Researcher: The target is a GreA/GreB family elongation factor from Verrucomicrobiaceae.

Target sequence: MNSPLLSEADLARLESIHDLTSPPPQPSHEQRLALAGYLAFAAATDDPSSLDLRVGFGDEVILLSPSDATDDFRLRIVMPHEADPAEGRISVLAPVSLAVLGHEKGRVVSWQANGAMRQMRIAEVRKQREASLAPLSS

Starting nanobody, numbered sequentially along the chain: QVQLQESGGGLVQAGGSLRLSCAASGTIDSIRATGWYRQAPGKERELVAGIASNGRTFYADSVKSRFTISRDNAKNTVYLQMNSLKPEDTAVYYCAAVLIVSGFIFYWGQGTQVTVSS

Co-folded model of the target and the binder:
């Protein structure tokens, strides 16, 4: 199972960003092409049990470096206008977000940051079932 | 690895037409989207048009209705038909491909010059 798998709602969120019908900030030119590629590869489901271990919008995600035990990254993927990096809310348009969105816990993912490839494993996915205000501090 | 080769650029008078080609070779099954970008002197590179592997197309507002992106799967080639060309379309045009392997990877062609004279 190598394709990302999304809820219908998450797919609709991505479509609105690609079609420029969501609130600003709009995707950059490169972000728009990357999102088009993601959407061509992703699948959607209306079966919630298929998504139990998959990263969706609003889920708390913990990434661990396979090569540096002190290097971890915690995030929630949100719409671009909802981004607040100080609170761990990371725009879906960020490279790390597109690398993890729709993928299963346990998968090793890679993305470019600052001219270098980063690689991490999706160590935890904590599904958002109710509104959560838990801080992302460590 | 993917190699992208642009062709079809040149000098054309305003109101004229050109068709650019972007031929892809290598591990092309991983390509999920192909785009045409352009960069005019002193300006940032901008997306002109894109086509996803599922056939979805999209365009910059500045070229909508004048430019058409298309794909010939048998030739592994993406085309940009440029009609009603204006001097402000003068730029180096680049083909770019987005691949999904273990993340998103961009490959770029070397570019082809389009010059529109008044």
């Amino acid at each position: 199972m190598n394709s990302p798998l999304l809820s219908e709602a998450d797919l609709a969120r991505l479509e609105s960003i690609h079609d420029l019908t969501s609130p600003p900030p709009q995707p950059s030119h490169e972000q728009r092409l990357a999102l088009a590629g993601y959407l061509a590869f992703a699948a959607a489901t209306d079966d919630p049990s298929s998504l139990d271990l998959r990263v969706g919008f609003g889920d708390e995600v913990i990434l661990l470096s396979p090569s540096d035990a002190t290097d971890d990254f915690r995030l929630r993927i949100v719409m671009p206008h909802e981004a607040d990096p100080a609170e761990g809310r990371i725009s879906v348009l960020a490279p790390v977000s597109l690398a993890v969105l729709g993928h299963e816990k346990g998968r090793v993912v890679s993305w470019q940051a600052n001219g270098a490839m980063r690689q991490m494993r999706i160590a935890e996915v904590r599904k958002q079932r109710e509104a959560s205000l838990a801080p992302l501090s460590s | 690895q993917v190699q992208l080769q642009e062709s079809g650029g040149g000098l054309v008078q305003a109101g004229g037409s050109l068709r650019l080609s972007c031929a892809a070779s290598g591990t092309i099954d991983s390509i999920r989207a192909t785009g045409w970008y352009r960069q005019a002197p002193g300006k940032e590179r901008e997306l002109v048009a894109g086509i996803a592997s599922n056939g979805r197309t999209f365009y910059a507002d500045s070229v909508k209705s004048r430019f058409t992106i298309s794909r010939d799967n048998a030739k592994n080639t993406v085309y940009l038909q440029m009609n009603s060309l204006k001097p402000e379309d003068t730029a180096v045009y680049y083909c770019a491909a987005v691949l999904i392997v273990s993340g998103f990877i961009f490959y770029w062609g070397q570019g082809t010059q389009v010059t529109v004279s008044s």

Modeller: All structures and outcomes here are computed predictions rather than measurements.

Researcher: What does N54L+A96D+V98I do to the binder?

Modeller: Asn54 in CDR2 rests on target Ala40. In CDR3, Ala96 grazes target Leu33, and Val98 lies against that leucine and target Ala34. The variant ranks far lower, with no reliable binding arrangement. Burying aspartate beside leucine may be costly, but the three effects cannot be separated.

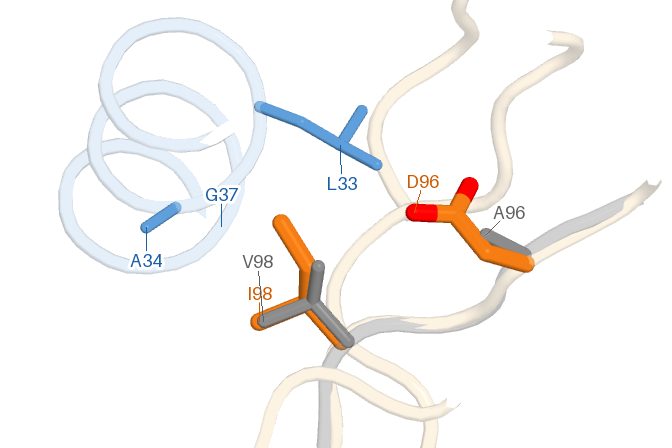
V98I and A96D overlaid on the earlier pose near target Leu33, Ala34 and Gly37, with old side chains gray, new ones orange and target residues blue. Only one of the repeated predictions is pictured each time, with dashes for its possible hydrogen bonds; the text goes by what most predictions agree on, which may be fewer bonds.

Researcher: And R32L+T34Y+N54W?

Modeller: In the binder's CDR1, Arg32 contacts target Gly37 and Phe41, and Thr34 skims target Leu33. Asn54 meets target Ala40. The combination is predicted to be very harmful, and its position on the target is uncertain. Two large new rings might crowd the helical surface.

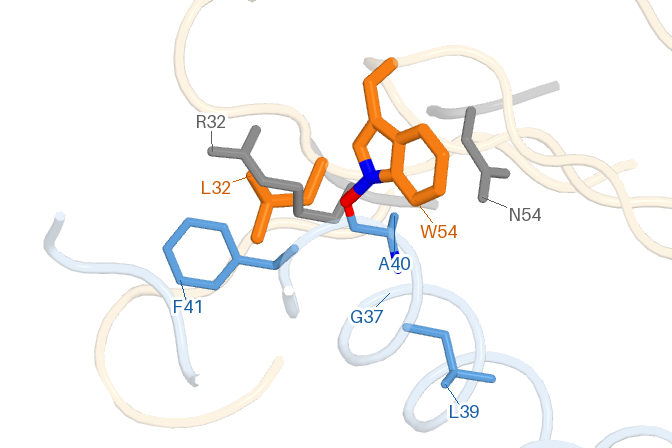
R32L and N54W near target Gly37, Ala40 and Phe41.

Researcher: What about F58M?

Modeller: Binder Phe58, in CDR2, sits against target His18, Arg32, Leu33 and Ala36. The replacement ranks lower. Methionine loses Leu33 while keeping the others, suggesting that a broad ring fills this site better than a flexible chain.

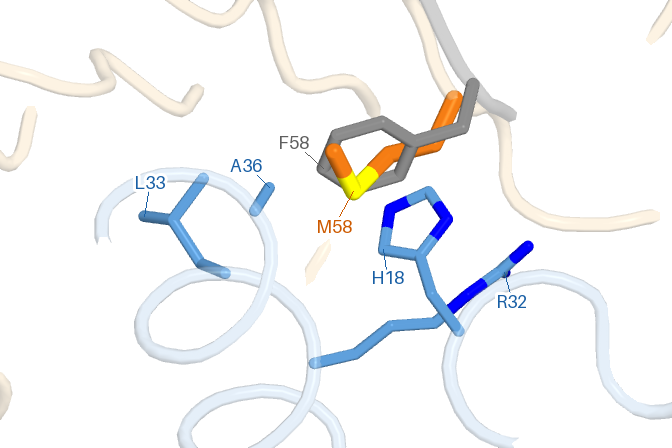
F58M among target His18, Arg32, Leu33 and Ala36.

Researcher: How does F58R fare?

Modeller: It removes the same ring from that site and ranks far lower. No dependable pose emerges. A positive charge probably suits neither the greasy Leu33 nor the positive Arg32 of the target.

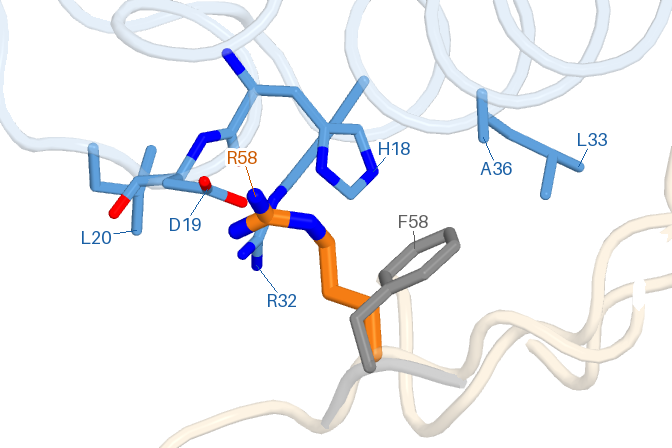
F58R overlaid on the earlier pose near target His18, Arg32, Leu33 and Ala36.

Researcher: What happens with G35N?

Modeller: Binder Gly35, in CDR1, only brushes target Leu33. The prediction is strongly harmful, with no trustworthy placement. Glycine has no side chain and may leave room for the leucine that asparagine takes away.

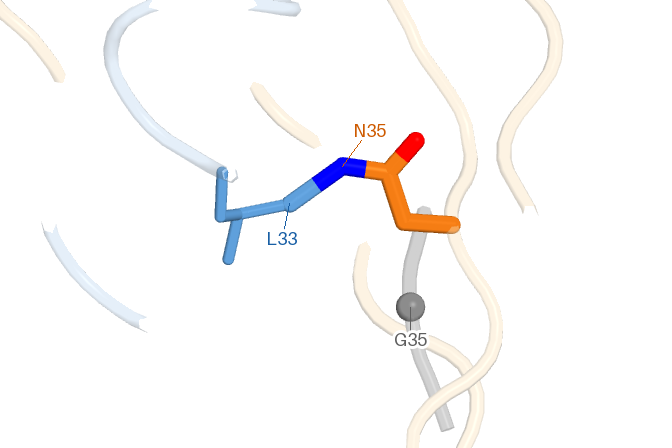
G35N beside target Leu33.

Researcher: And A96W+V98L?

Modeller: Binder Ala96 lies at the edge of target Leu33, while Val98 covers target Leu33 and Ala34. This pair ranks much lower and yields no convincing complex. Both replacements are hydrophobic, so excess bulk is a plausible cause.

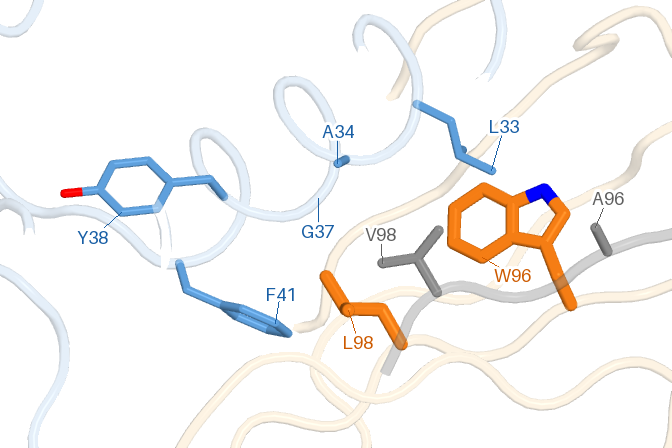
A96W and V98L near target Leu33, Ala34 and Gly37.

Researcher: What comes of R56T+V98R?

Modeller: Binder Arg56, in CDR2, forms salt bridges with target Glu15 and Asp19 and a hydrogen bond to target His18. Val98 sits on target Leu33 and Ala34. The variant is predicted to be very harmful, leaving the pose unresolved. Losing the charge pairing or placing a charge on a nonpolar patch could each be responsible.

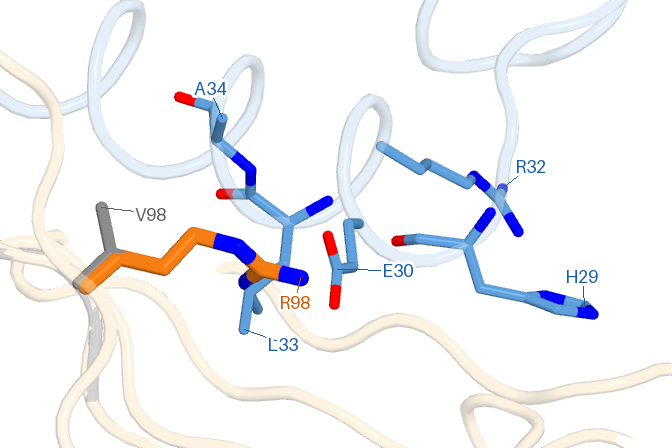
V98R overlaid on the earlier pose near target Glu30, Leu33 and Ala34.

Researcher: How about I100M+S102A+I105T?

Modeller: All are in the binder's CDR3. Ile100 contacts target Gly37 and Phe41, Ser102 grazes target Ser110, and Ile105 has no consistent partner. The variant ranks higher and becomes the best design so far. Met100 packs against Phe41, Ala102 lightly touches target Ser110, Trp111, Gln112 and Met117, and Thr105 stays free. The loop may settle better beside the target's strand, though no single replacement can take credit.

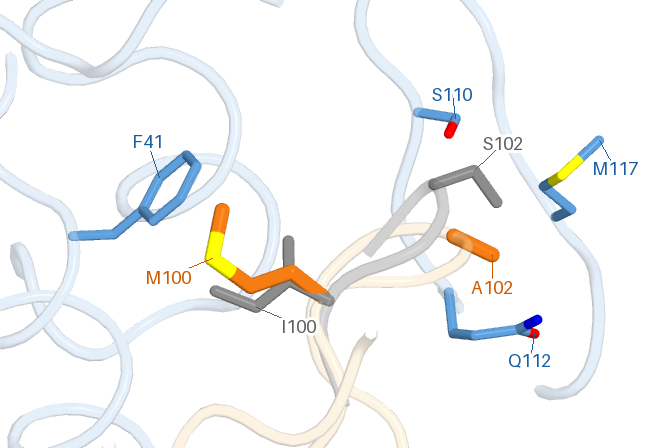
I100M and S102A near target Phe41, Ser110, Gln112 and Met117, with the old binder overlaid on the new pose.

Researcher: Building on that, what does G35Y+G103N+F104W do?

Modeller: Binder Gly35 skims target Leu33. In CDR3, Gly103 shares a backbone hydrogen bond with target Ser110, and Phe104 nestles against target Ala34, Tyr38 and Leu98. The set ranks far lower, without a credible pose. Every replacement adds bulk, and Tyr35 may intrude where asparagine already fared poorly.

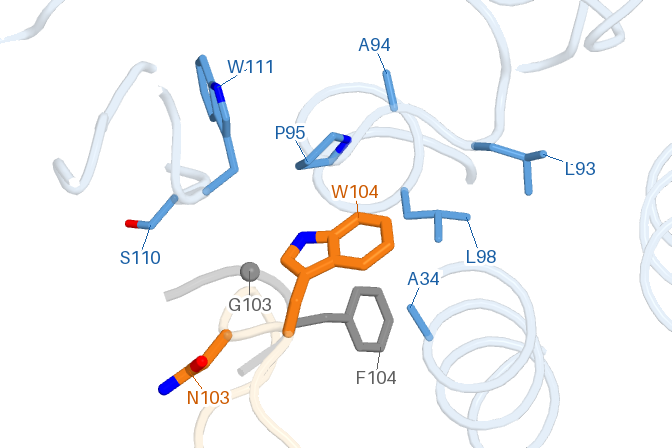
G103N and F104W near target Ala34, Pro95, Leu98 and Ser110.

Researcher: What about R32Y?

Modeller: Binder Arg32 lies across target Gly37 and Phe41. Tyrosine is predicted to be very harmful. It touches both of the same residues, so the contacts do not explain the drop.

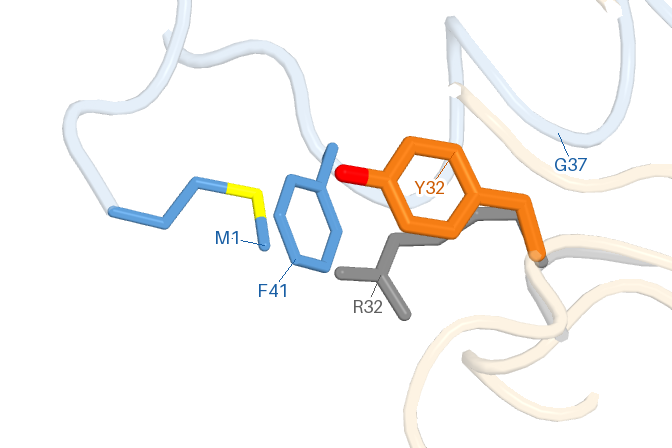
R32Y beside target Gly37 and Phe41.

Researcher: And R32D?

Modeller: This reverses the charge over target Gly37 and Phe41, and it ranks lower. Aspartate keeps only Gly37, and binder Arg56 stops packing against target His18. A short, charged group is probably a poor partner for the phenylalanine ring.

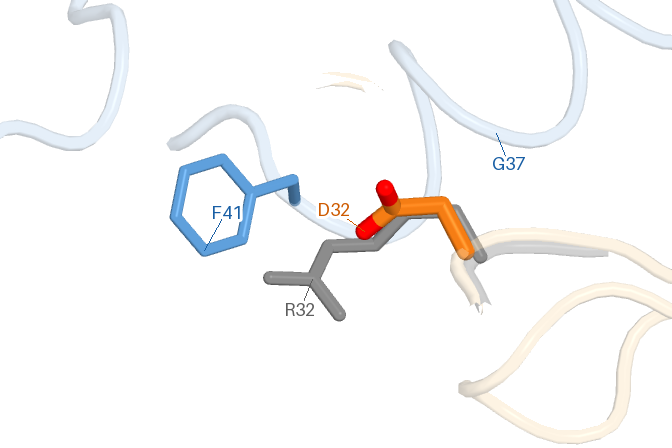
R32D beside target Gly37 and Phe41.

Researcher: How does V98I+G103T compare?

Modeller: Binder Val98 touches target Leu33 and Ala34, and Gly103 bonds to the backbone of target Ser110. The pair is predicted to be harmful. Ile98 keeps only Ala34, and Thr103 meets target Met117 instead of making that bond. Binder Val101 and Ala102 gain target Tyr38 and Ala99 respectively, suggesting a shifted loop whose new contacts do not offset the losses.

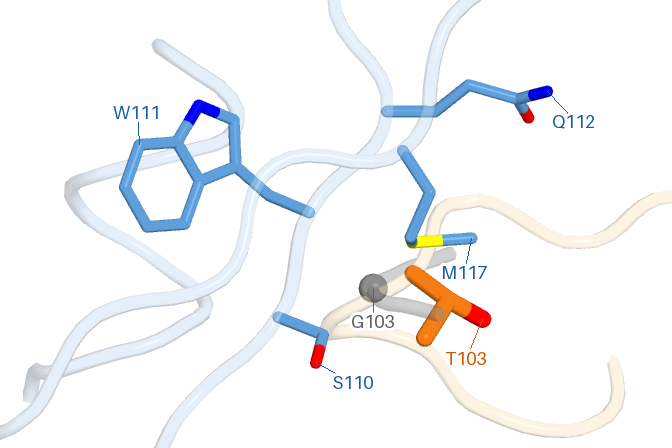
G103T near target Ser110, Trp111, Gln112 and Met117.

Researcher: What does F104P do?

Modeller: Binder Phe104 rests against target Ala34, Tyr38 and Leu98. Proline ranks higher, giving a new best design so far. It keeps Ala34 and Leu98 and trades Tyr38 for target Pro95, while binder Ala102 gains target Val109. The compact ring may fit this hydrophobic site while stiffening the loop.

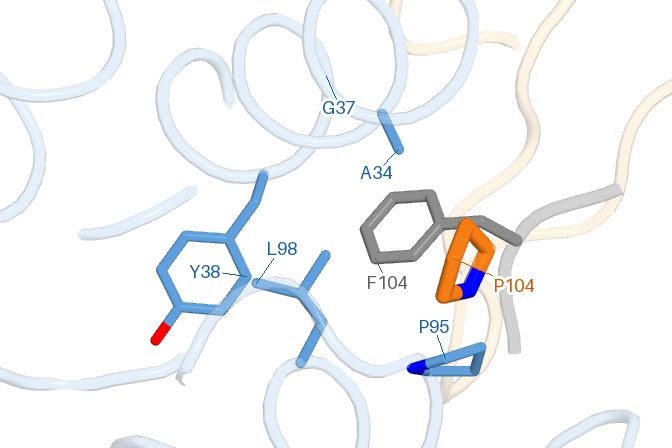
F104P among target Ala34, Tyr38, Pro95 and Leu98.

Researcher: With proline kept, what about F58L+A96L+F106I?

Modeller: Binder Phe58 contacts target His18, Arg32, Leu33 and Ala36, and Ala96 grazes that leucine. Phe106, in CDR3, covers target Glu30, Leu33 and Ala34. The ranking falls a long way. Leu96 packs on Leu33 and binder Ala102 gains a backbone bond to target Ser110, but Leu58 only brushes His18 and Arg32, and Ile106 has no lasting contact. Framework Glu46 and Leu47 also lose contacts with target His29 and Arg32. Removing both rings probably loosens the grip on the helix.

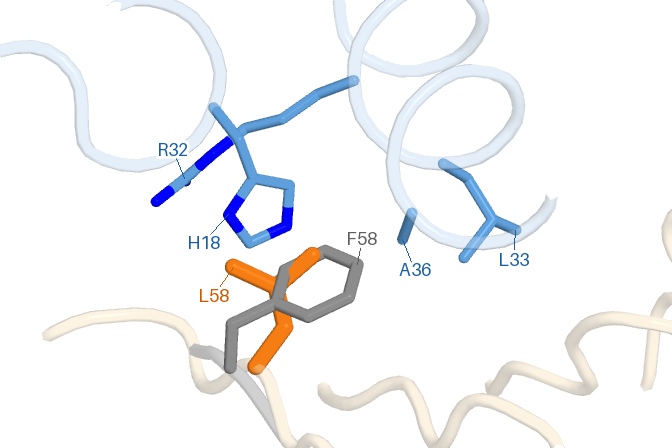
F58L among target His18, Arg32, Leu33 and Ala36.

Researcher: How does R32Y fare in this background?

Modeller: Binder Arg32 still contacts target Gly37 and Phe41. Again tyrosine ranks far lower. It keeps both and adds target Ala40, and binder Ala33 gains target Ala36. However, binder Leu47 loses target Arg32, and Gly103 loses its bond to target Ser110. The rigid ring may nudge the nanobody out of position.

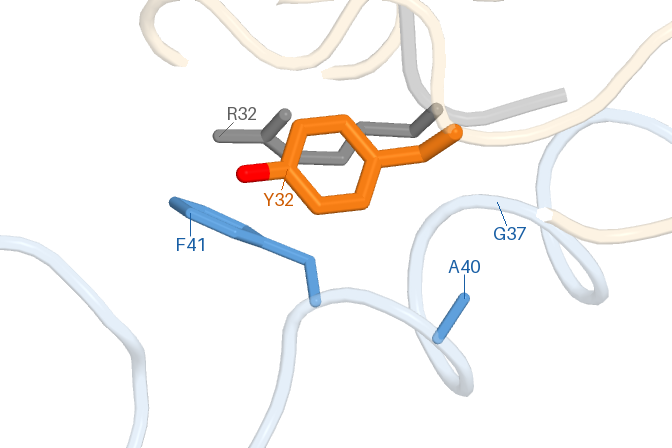
R32Y near target Gly37, Ala40 and Phe41.

Researcher: And F106K?

Modeller: Binder Phe106 spans target Glu30, Leu33 and Ala34. Lysine is predicted to be very harmful. It forms a salt bridge with Glu30 but abandons the other two. Elsewhere, CDR3's backbone bonds to the target rearrange, and binder Leu47 and Met100 each lose a contact. An exposed charge pair seems a poor exchange for hydrophobic cover.

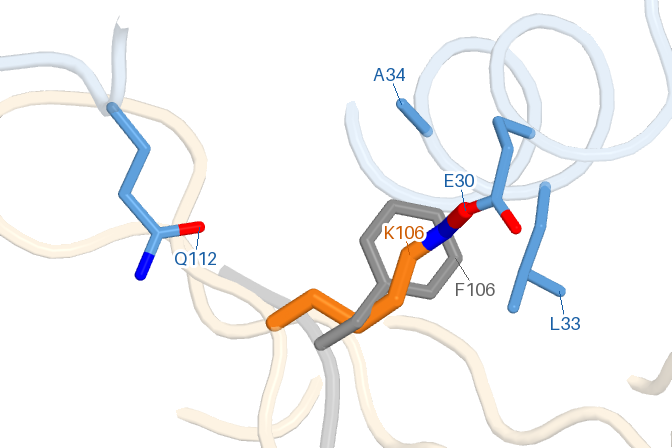
F106K near target Glu30, Leu33 and Ala34.

Researcher: What happens with R32A+L99T?

Modeller: Binder Arg32 sits on target Gly37 and Phe41, while Leu99, in CDR3, has no regular partner. The pair ranks higher and is carried forward. Ala32 keeps both contacts, and Thr99 remains unengaged. Binder Val101 and Ala102 gain backbone hydrogen bonds to target Arg107 and Ser110. Binder Pro104 trades target Ala34 for Ala99, and Met100 leaves Gly37 and Phe41. Closer pairing with the strand may help, although the same bonds appear with F106K, and neither replacement is isolated.

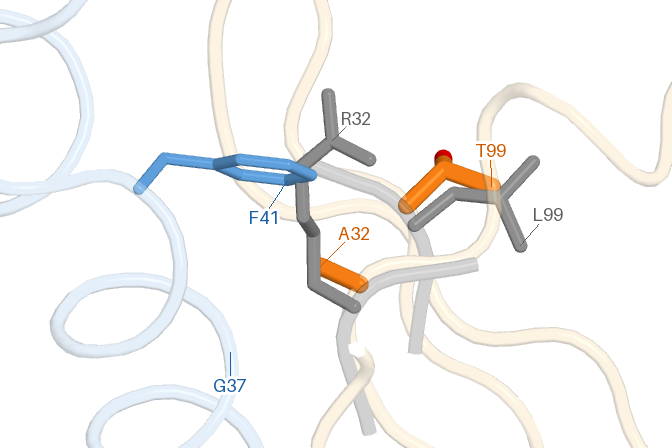
R32A and L99T, with target Gly37 and Phe41.

Researcher: Which design is best overall?

Modeller: The one combining R32A+L99T+I100M+S102A+F104P+I105T. It ranks far higher than the start, with a confidently predicted interface.

Final sequence: QVQLQESGGGLVQAGGSLRLSCAASGTIDSIAATGWYRQAPGKERELVAGIASNGRTFYADSVKSRFTISRDNAKNTVYLQMNSLKPEDTAVYYCAAVTMVAGPTFYWGQGTQVTVSS

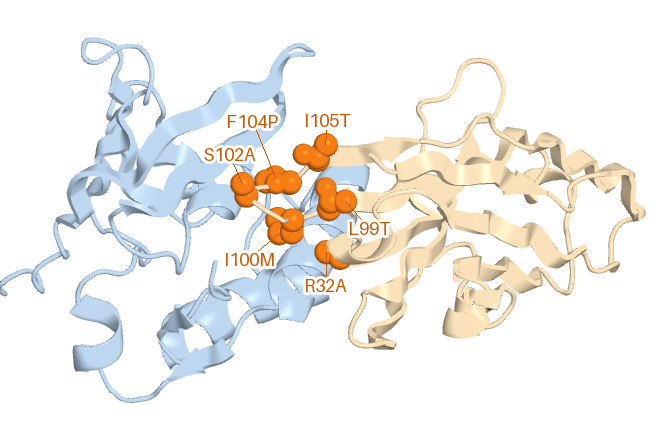
The final complex, with the target pale blue, the binder pale orange and side chains that differ from the start as orange spheres.

Researcher: What does this target want from a binder?

Modeller: The predictions favor close hydrophobic cover around target Leu33 and Ala34, with aromatic rings at binder positions 58 and 106, a compact valine at 98, and little bulk at 35 and 96. The favored design keeps Arg56 paired with target Glu15 and Asp19, while framework Tyr37, Glu46, Leu47 and Trp108 hold target His29 and Glu30.

Toward the loop tip, the predictions favor proline at binder position 104 against target Pro95 and Leu98. The best design also bonds the backbone of its residues 101 and 102 to the target's strand and places a small alanine over target Gly37 and Phe41, although these features come from combined replacements.

Avoid tyrosine or aspartate at binder position 32, added bulk at 35, and trading either ring at 58 or 106 for a flexible or charged chain, even when it offers a salt bridge.